Scientist: The target is ChaB, a bacterial cation transport regulator. The site is a helical surface, and the binder is an antibody Fv.

Target sequence: MSYQSNRELPESVRDRLSETAQHFYRVAFNSAIQWYGEETKAHQIAWSAVRNQAVSLNSAIVEVL

Starting binder: VH: QVQLVQSGAEVKKPGSSVKVSCKASGGSISNDKLSWVRQAPGQGLEWMGWIIVSEDLTNYAQKFQGRVIITADESSNTAYMELNSLKSEDTAVYYCAKETPVTNEVTGKTTPGLITIWGQGTMVTVSS VL: DIVLTQTPLSLPVSLGDQASISCRSSQSVLPDDDFTYLHWYLQKPGQSPKLLIYKISNRFSGVPDRFSGSGSGTDFTLKISRVEAEDLGVYFCSQDVFFTSITFGAGTKLELK

Here is the predicted structure of the unmutated complex.
């Protein structure tokens, strides 16, 4: 299962992230679900990836964590 | 077998820019991360950033944020790294490198995101 | 930022010796963690780096079984049971945080005495 657009993301993700961060989240999630096969784990991995990006590169990717 | 072939060596003056190309053959660059890594003479490896070509999604190391631009052209199967405001410290060999998943032959377990394919490197020299 | 500290920076050996290279990370890597990974690369003189060991202890395809990786937490080791001439070069450890960043150690040069 994967997300083909930001609009398909859960409202809880969409409400907390900018469009750019949503794009990053979606791609990270789709990669994680392909390899690990568990939605709860893939969401956790995608959130961790977004959080680590904000720390490393650009706070504009992450609005609220 | 995928191969990454980079553009030729360049000599640049301080304050200018360089754009290095990385063309893939024998496979697409689209679905995995393609990274740029540099190595100053006699020094270690330094990751600069990656791109996911099909998503046009980039991520840059903090040191290079604002100076590096990584792009790609799917139609030519070529990635590019542009480094601006060059300084003598930017003298290095620049590598493109492709990430692939790797499956352990015994366990069947797949590890995503491993750099398994490297270009030959492009020497960029920045001098007066 | 993650910092990887390799020791020694230079490792002189005779052919047939056992060699051991250390990598210490400023950030923990757990064996069952699917988020962060610790890898080893070999760069022979005049060549691009090549993947040697991934996820602490897994040999990449074509890597001889004289190479082994181990470690947990922040401390990791690459061992070569019997050094051959083709093993000479610079060894880098690398820590990859899934879908974010990559860090390399400074390298350990394996060279003849």
């Amino acid at each position: 299962m994967s997300y083909q657009s930001n609009r398909e993301l859960p409202e809880s993700v969409r409400d907390r992230l900018s469009e750019t961060a949503q794009h990053f989240y979606r791609v990270a999630f789709n990669s994680a679900i392909q390899w690990y096969g568990e939605e709860t784990k893939a969401h956790q991995i995608a959130w961790s990836a977004v959080r680590n990006q904000a720390v490393s590169l650009n706070s504009a990717i992450v609005e609220v964590l | 077998q995928v191969q990454l072939v980079q553009s030729g060596a360049e000599v640049k003056k301080p304050g200018s820019s360089v754009k290095v190309s990385c063309k893939a053959s024998g496979g697409s660059i689209s679905n995995d991360k393609l990274s740029w890594v540099r190595q100053a003479p006699g020094q270690g490896l330094e990751w600069m950033g990656w791109i996911i070509v099909s998503e046009d999604l980039t991520n840059y190391a903090q040191k290079f944020q604002g100076r590096v631009i990584i792009t790609a052209d799917e139609s030519s199967n070529t990635a590019y790294m542009e480094l601006n405001s060059l300084k003598s410290e930017d003298t290095a060999v620049y590598y493109c490198a492709k990430e692939t998943p790797v499956t352990n032959e015994v366990t069947g377990k797949t590890t995503p995101g491993l750099i398994t394919i490297w270009g030959q490197g492009t020497m960029v020299t920045v001098s007066s | 930022d993650i910092v990887l500290t390799q020791t020694p920076l230079s490792l002189p050996v005779s052919l047939g010796d056992q060699a051991s290279i250390s990598c210490r990370s400023s950030q923990s890597v757990l064996p069952d963690d699917d988020f962060t990974y610790l890898h080893w690369y070999l760069q022979k003189p005049g060549q691009s780096p090549k993947l040697l060991i991934y996820k602490i202890s897994n040999r990449f395809s074509g890597v001889p079984d004289r190479f082994s990786g181990s470690g947990s937490g922040t401390d990791f080791t690459l061992k070569i049971s019997r050094v051959e001439a083709e093993d000479l070069g610079v060894y880098f450890c690398s820590q990859d945080v899934f879908f974010t960043s990559i860090t390399f150690g400074a390298g350990t040069k394996l060279e003849l005495k």

Colleague: Structures here are computed, not measured, as is every verdict on whether binding rises, falls or holds. Numbering runs sequentially along each chain. H: and L: mark the binder's heavy and light chains, and unprefixed residues are the target's. The best design so far is the parent sequence, and the starting one has no reliable pose.

Scientist: Does L:F35G, in CDR-L1, leave binding better or worse?

Colleague: Worse, by prediction. Glycine removes an aromatic ring and may loosen the loop, but neither version docks convincingly, so contacts can't explain it.

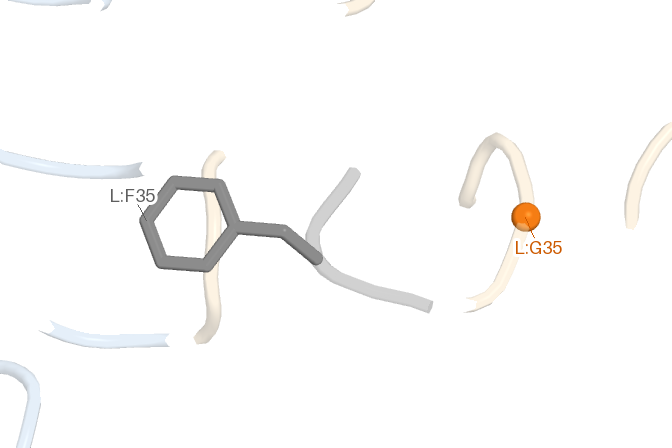
L:F35G, with the old binder overlaid on the new pose and no target residue near enough to draw; close-ups show old side chains gray, new ones orange and target residues blue. Only one of the repeated predictions is pictured each time, with dashes for its possible hydrogen bonds; only those that persist from model to model count as bonds in the text.

Scientist: Does L:F99E, in CDR-L3, weaken or strengthen binding?

Colleague: It weakens predicted binding. A charge replaces a hydrophobic ring, though with the pose still uncertain, the cause is unclear.

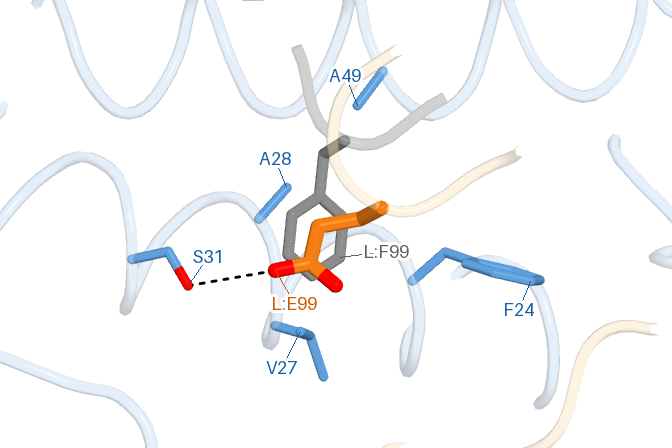
L:F99E with target F24, V27, A28 and S31.

Scientist: Does L:T100E, next door, improve recognition of the target?

Colleague: Yes, predicted recognition improves. A credible pose appears, with the glutamate hydrogen-bonding to S48 and N52 and resting against N52. It probably reaches polar partners that threonine is too short for. This becomes the parent sequence.

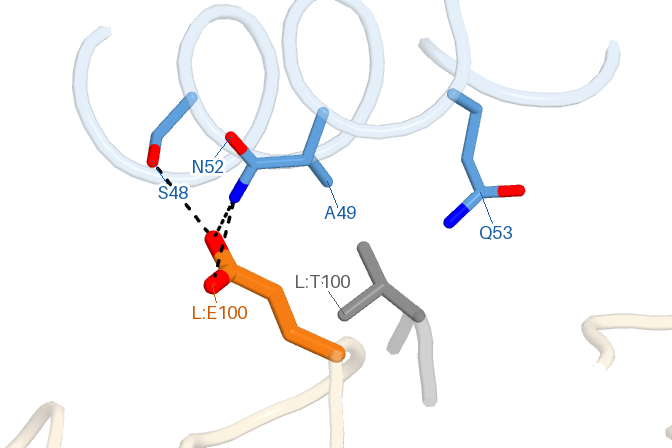
L:T100E with target S48, A49, N52 and Q53.

Scientist: Judge H:P112I, in CDR-H3. Does binding drop?

Colleague: Yes, predicted binding drops sharply. The proline lies against W35, and with isoleucine the pose becomes unreliable. Both are hydrophobic, so proline's shape or rigidity seems to matter.

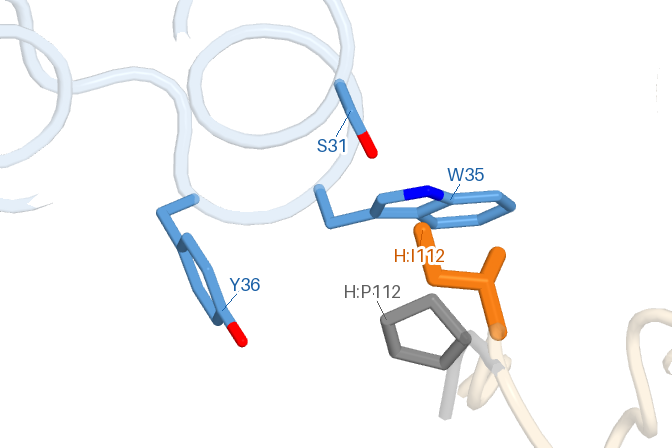
H:P112I overlaid on the parent pose, with target S31, W35 and Y36.

Scientist: Tell me if H:E55T, in CDR-H2, compromises binding.

Colleague: It does, severely, in the model. The glutamate hydrogen-bonds to H23 and touches V27. Threonine, shorter and uncharged, probably can't do both, and no dependable pose remains.

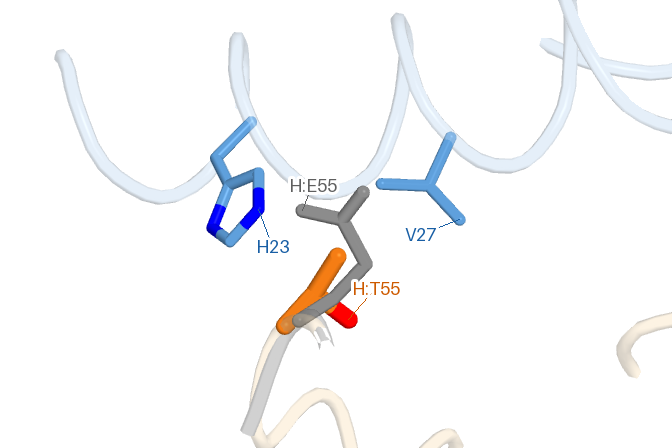
H:E55T overlaid on the parent pose, with target H23 and V27.

Scientist: Is binding better or worse with L:F99H?

Colleague: Far worse, as computed. The phenylalanine covers F24, V27 and A28, while the histidine variant doesn't dock clearly. A smaller, polar ring likely suits that nonpolar patch poorly.

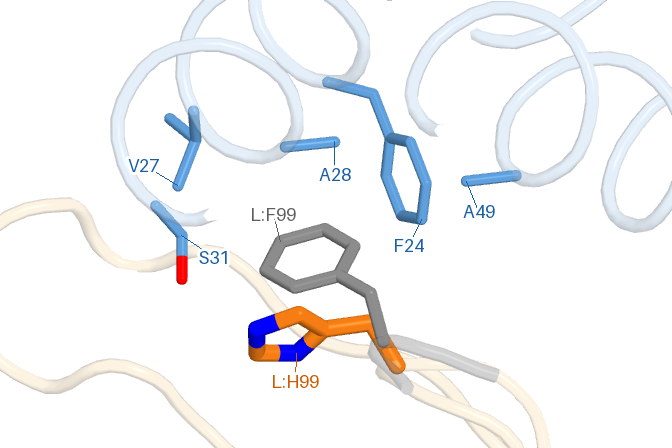
L:F99H overlaid on the parent pose, with target F24, V27, A28 and S31.

Scientist: Does H:E55N+H:L57F+H:N59S, all in CDR-H2, weaken or strengthen binding?

Colleague: It greatly weakens predicted binding. In the parent sequence, H:E55 bonds to H23, H:L57 sits against F24 and V27, and H:N59 hydrogen-bonds to Q53. The variant has no trustworthy pose, and no single replacement can be blamed.

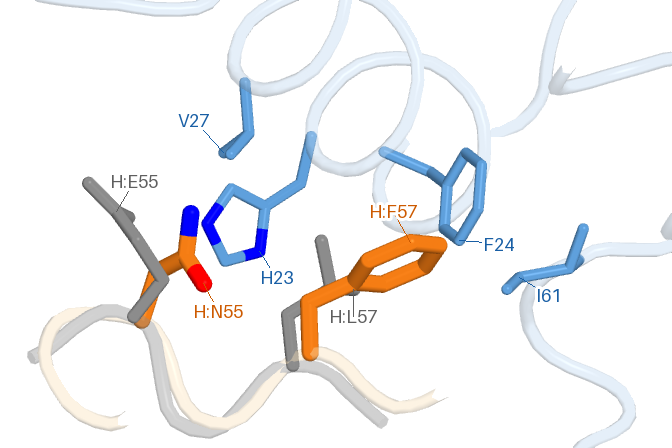
H:E55N and H:L57F overlaid on the parent pose, with target H23, F24 and V27.

Scientist: Does L:F98Q, in CDR-L3, improve recognition?

Colleague: No, predicted recognition is much poorer. The ring nestles among S31, A32, Y36 and I45. A polar amide probably can't fill that largely hydrophobic space, and the pose turns uncertain.

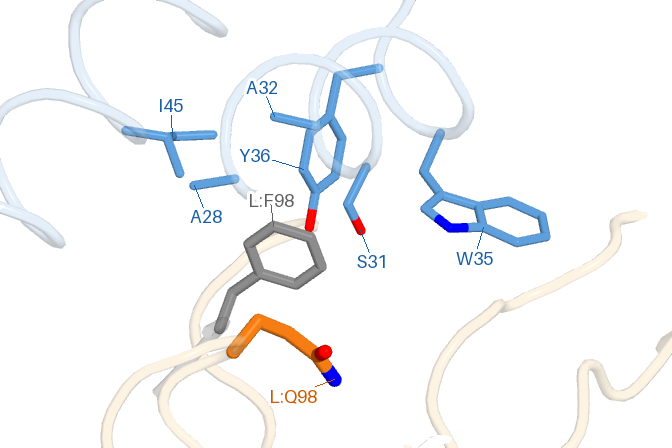
L:F98Q overlaid on the parent pose, with target S31, A32, Y36 and I45.

Scientist: Judge L:F99L. Does binding fall?

Colleague: Yes, steeply, by prediction. Leucine is still hydrophobic, yet the well-defined fit over F24, V27 and A28 is gone. The patch seems to need a broad, flat surface too.

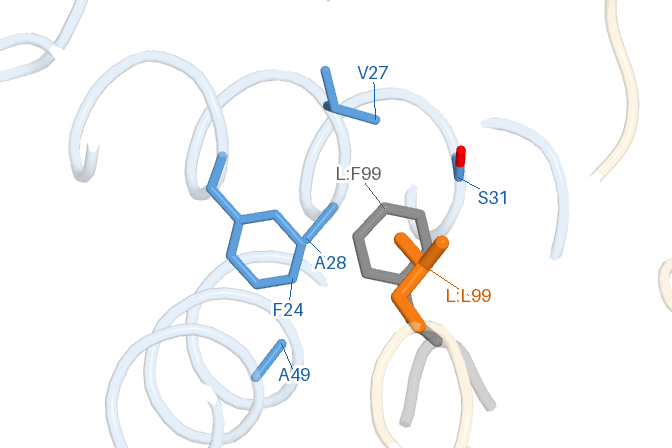
L:F99L with target F24, V27, A28 and S31.

Scientist: Does L:F98V compromise binding?

Colleague: Yes, predicted binding suffers badly, with no settled pose. Valine is nonpolar but probably too small to span S31, A32, Y36 and I45. Together with the glutamine result, this suggests a need for aromatic bulk.

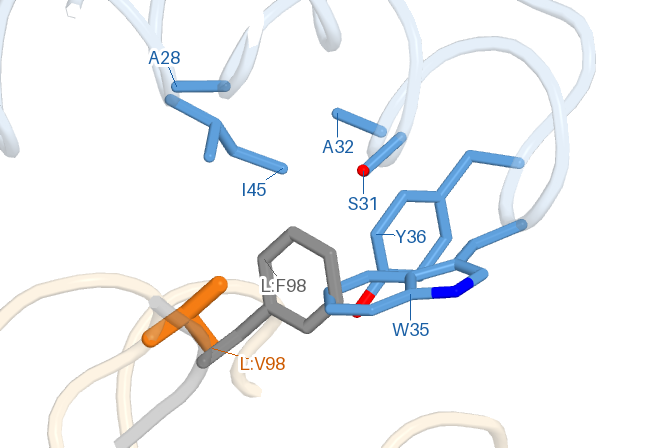
L:F98V with target S31, A32, Y36 and I45.

Scientist: With H:G113P, in CDR-H3, does the antibody bind its target better or worse than the parent sequence does?

Colleague: Far better, the model says. Glycine makes no consistent target contact, whereas proline joins H:P112 against W35. It may also stiffen the loop in a useful shape. This variant is the new parent sequence.

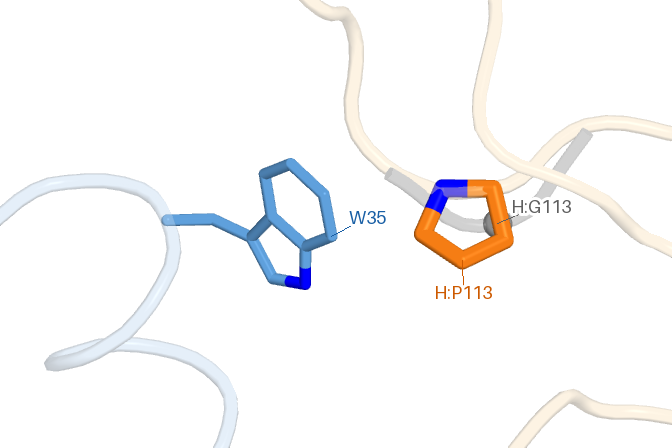
H:G113P with target W35.

Scientist: Does H:I52L+L:F35L+L:Y37F weaken or strengthen binding?

Colleague: It markedly weakens computed binding, leaving the pose in doubt. Beforehand, H:I52 in CDR-H2 only grazes V27, while in CDR-L1, L:F35 leans on I45 and L:Y37 hydrogen-bonds to Y36. Losing the tyrosine's hydroxyl is a plausible cause, but it isn't tested alone.

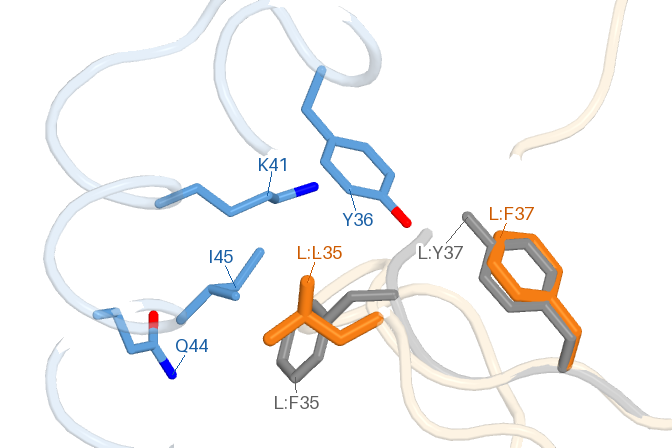
L:F35L and L:Y37F overlaid on the parent pose, with target Y36, K41 and I45.

Scientist: Does L:F99W improve recognition?

Colleague: No, predicted recognition is about the same. Tryptophan covers F24, V27, A28 and S31, as phenylalanine now does, and adds a hydrogen bond to S31. Meanwhile L:E100 trades its side-chain bond to N52 for a backbone one. The larger ring evidently fits, but the parent sequence stays.

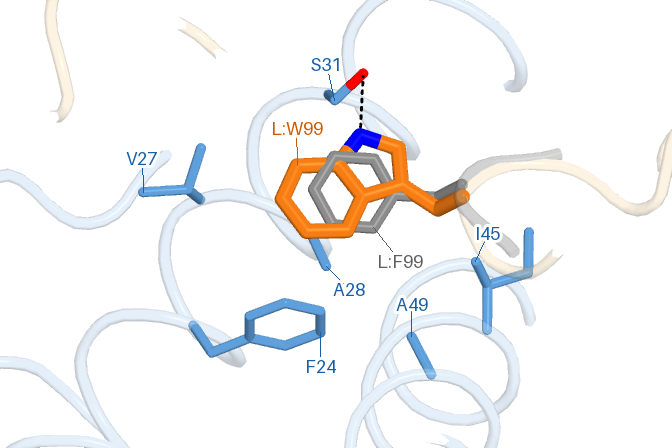
L:F99W with target F24, V27, A28 and S31.

Scientist: Judge H:W50Q+L:D34Y+L:F99L. Does binding drop?

Colleague: Yes, predicted binding plunges, and no clear pose survives. In the parent sequence, H:W50 of CDR-H2 presses on F24, L:D34 of CDR-L1 touches Y36 and makes a backbone hydrogen bond to it, and L:F99 covers its patch. L:F99L alone is very damaging in an earlier parent sequence, so it might suffice here.

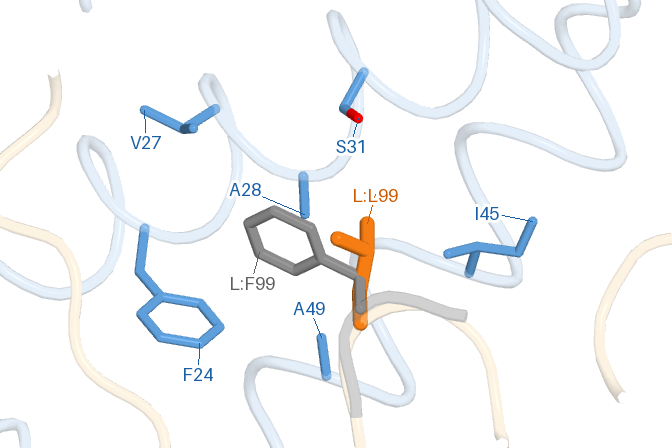
L:F99L overlaid on the parent pose, with target F24, V27, A28 and S31.

Scientist: Tell me if H:P112F compromises binding.

Colleague: Yes, heavily, as modelled. Proline now touches both W35 and Y36, while phenylalanine meets only W35. That seems a small loss for so large a drop. As with isoleucine, giving up proline's compact, constrained ring may be the greater cost.

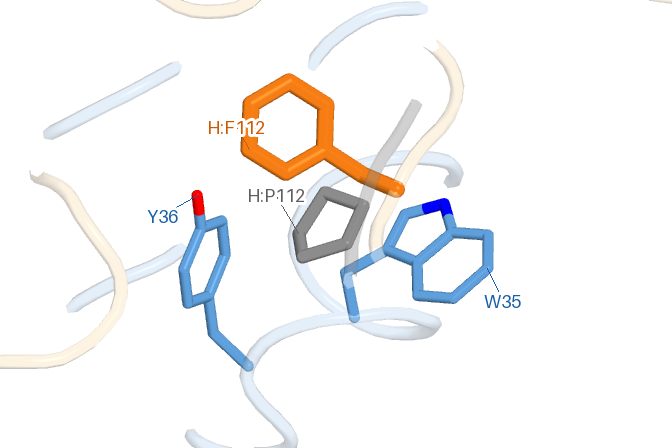
H:P112F with target W35 and Y36.

Scientist: Is binding better or worse with H:T110S, in CDR-H3?

Colleague: Neither; predicted binding looks about equal. Threonine rests on W35 and serine merely brushes it, so the methyl group appears dispensable. The parent sequence is unchanged.

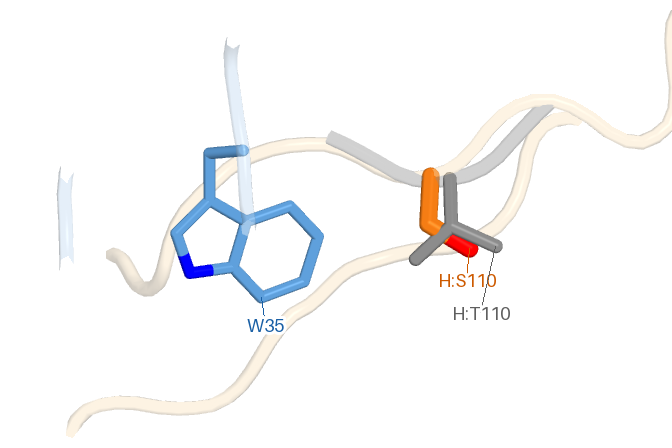
H:T110S with target W35.

Scientist: Does H:T110S+L:F35I+L:F99W weaken or strengthen binding?

Colleague: It strengthens predicted binding. L:I35 touches both Y36 and I45, where phenylalanine reaches only I45. H:S110 keeps contact with W35, and L:W99 again bonds to S31. L:D34 stops packing against Y36, and L:E100 again bonds to N52 through its backbone instead. The serine and tryptophan are each neutral alone, which points toward the isoleucine, but without a variant isolating it, the gain belongs to the combination. All three are kept.

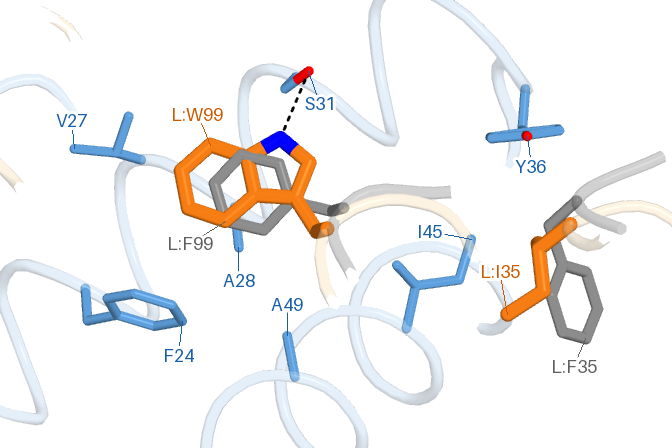
L:F35I and L:F99W with target F24, V27, S31, Y36 and I45.

Scientist: Which design comes out best overall?

Colleague: That last variant, which carries H:T110S+H:G113P+L:F35I+L:F99W+L:T100E. It has a confidently modelled interface and is predicted to bind far better than the start.

Final binder: VH: QVQLVQSGAEVKKPGSSVKVSCKASGGSISNDKLSWVRQAPGQGLEWMGWIIVSEDLTNYAQKFQGRVIITADESSNTAYMELNSLKSEDTAVYYCAKETPVTNEVTGKSTPPLITIWGQGTMVTVSS VL: DIVLTQTPLSLPVSLGDQASISCRSSQSVLPDDDITYLHWYLQKPGQSPKLLIYKISNRFSGVPDRFSGSGSGTDFTLKISRVEAEDLGVYFCSQDVFWESITFGAGTKLELK

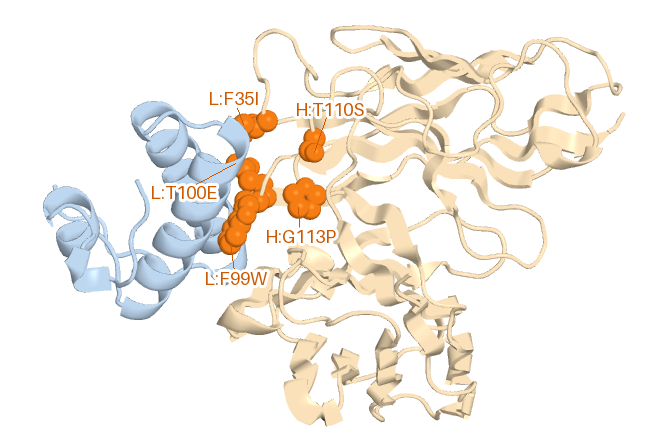
The final complex, with the target pale blue, the binder pale orange and side chains that differ from the start as orange spheres.

Scientist: So what does this target want from a binder?

Colleague: The predictions favor two large aromatics in CDR-L3: phenylalanine at L:98 against S31, A32, W35, Y36 and I45, and phenylalanine or tryptophan at L:99 over F24, V27 and A28. They also favor prolines at H:112 and H:113 against W35, which H:P101 and H:S110 touch too.

Around that core, they favor glutamates at L:100, for S48 and N52, and at H:55, for H23. In the final model, H:W50 and H:L57 cover F24, L:I35 meets Y36 and I45, L:Y37 hydrogen-bonds to Y36, and L:D34 forms a salt bridge with K41, though the individual worth of these contacts is untested.

The predictions argue against smaller or polar side chains at L:98 and L:99, shortening H:E55, and exchanging H:P112 for a bulkier hydrophobic residue.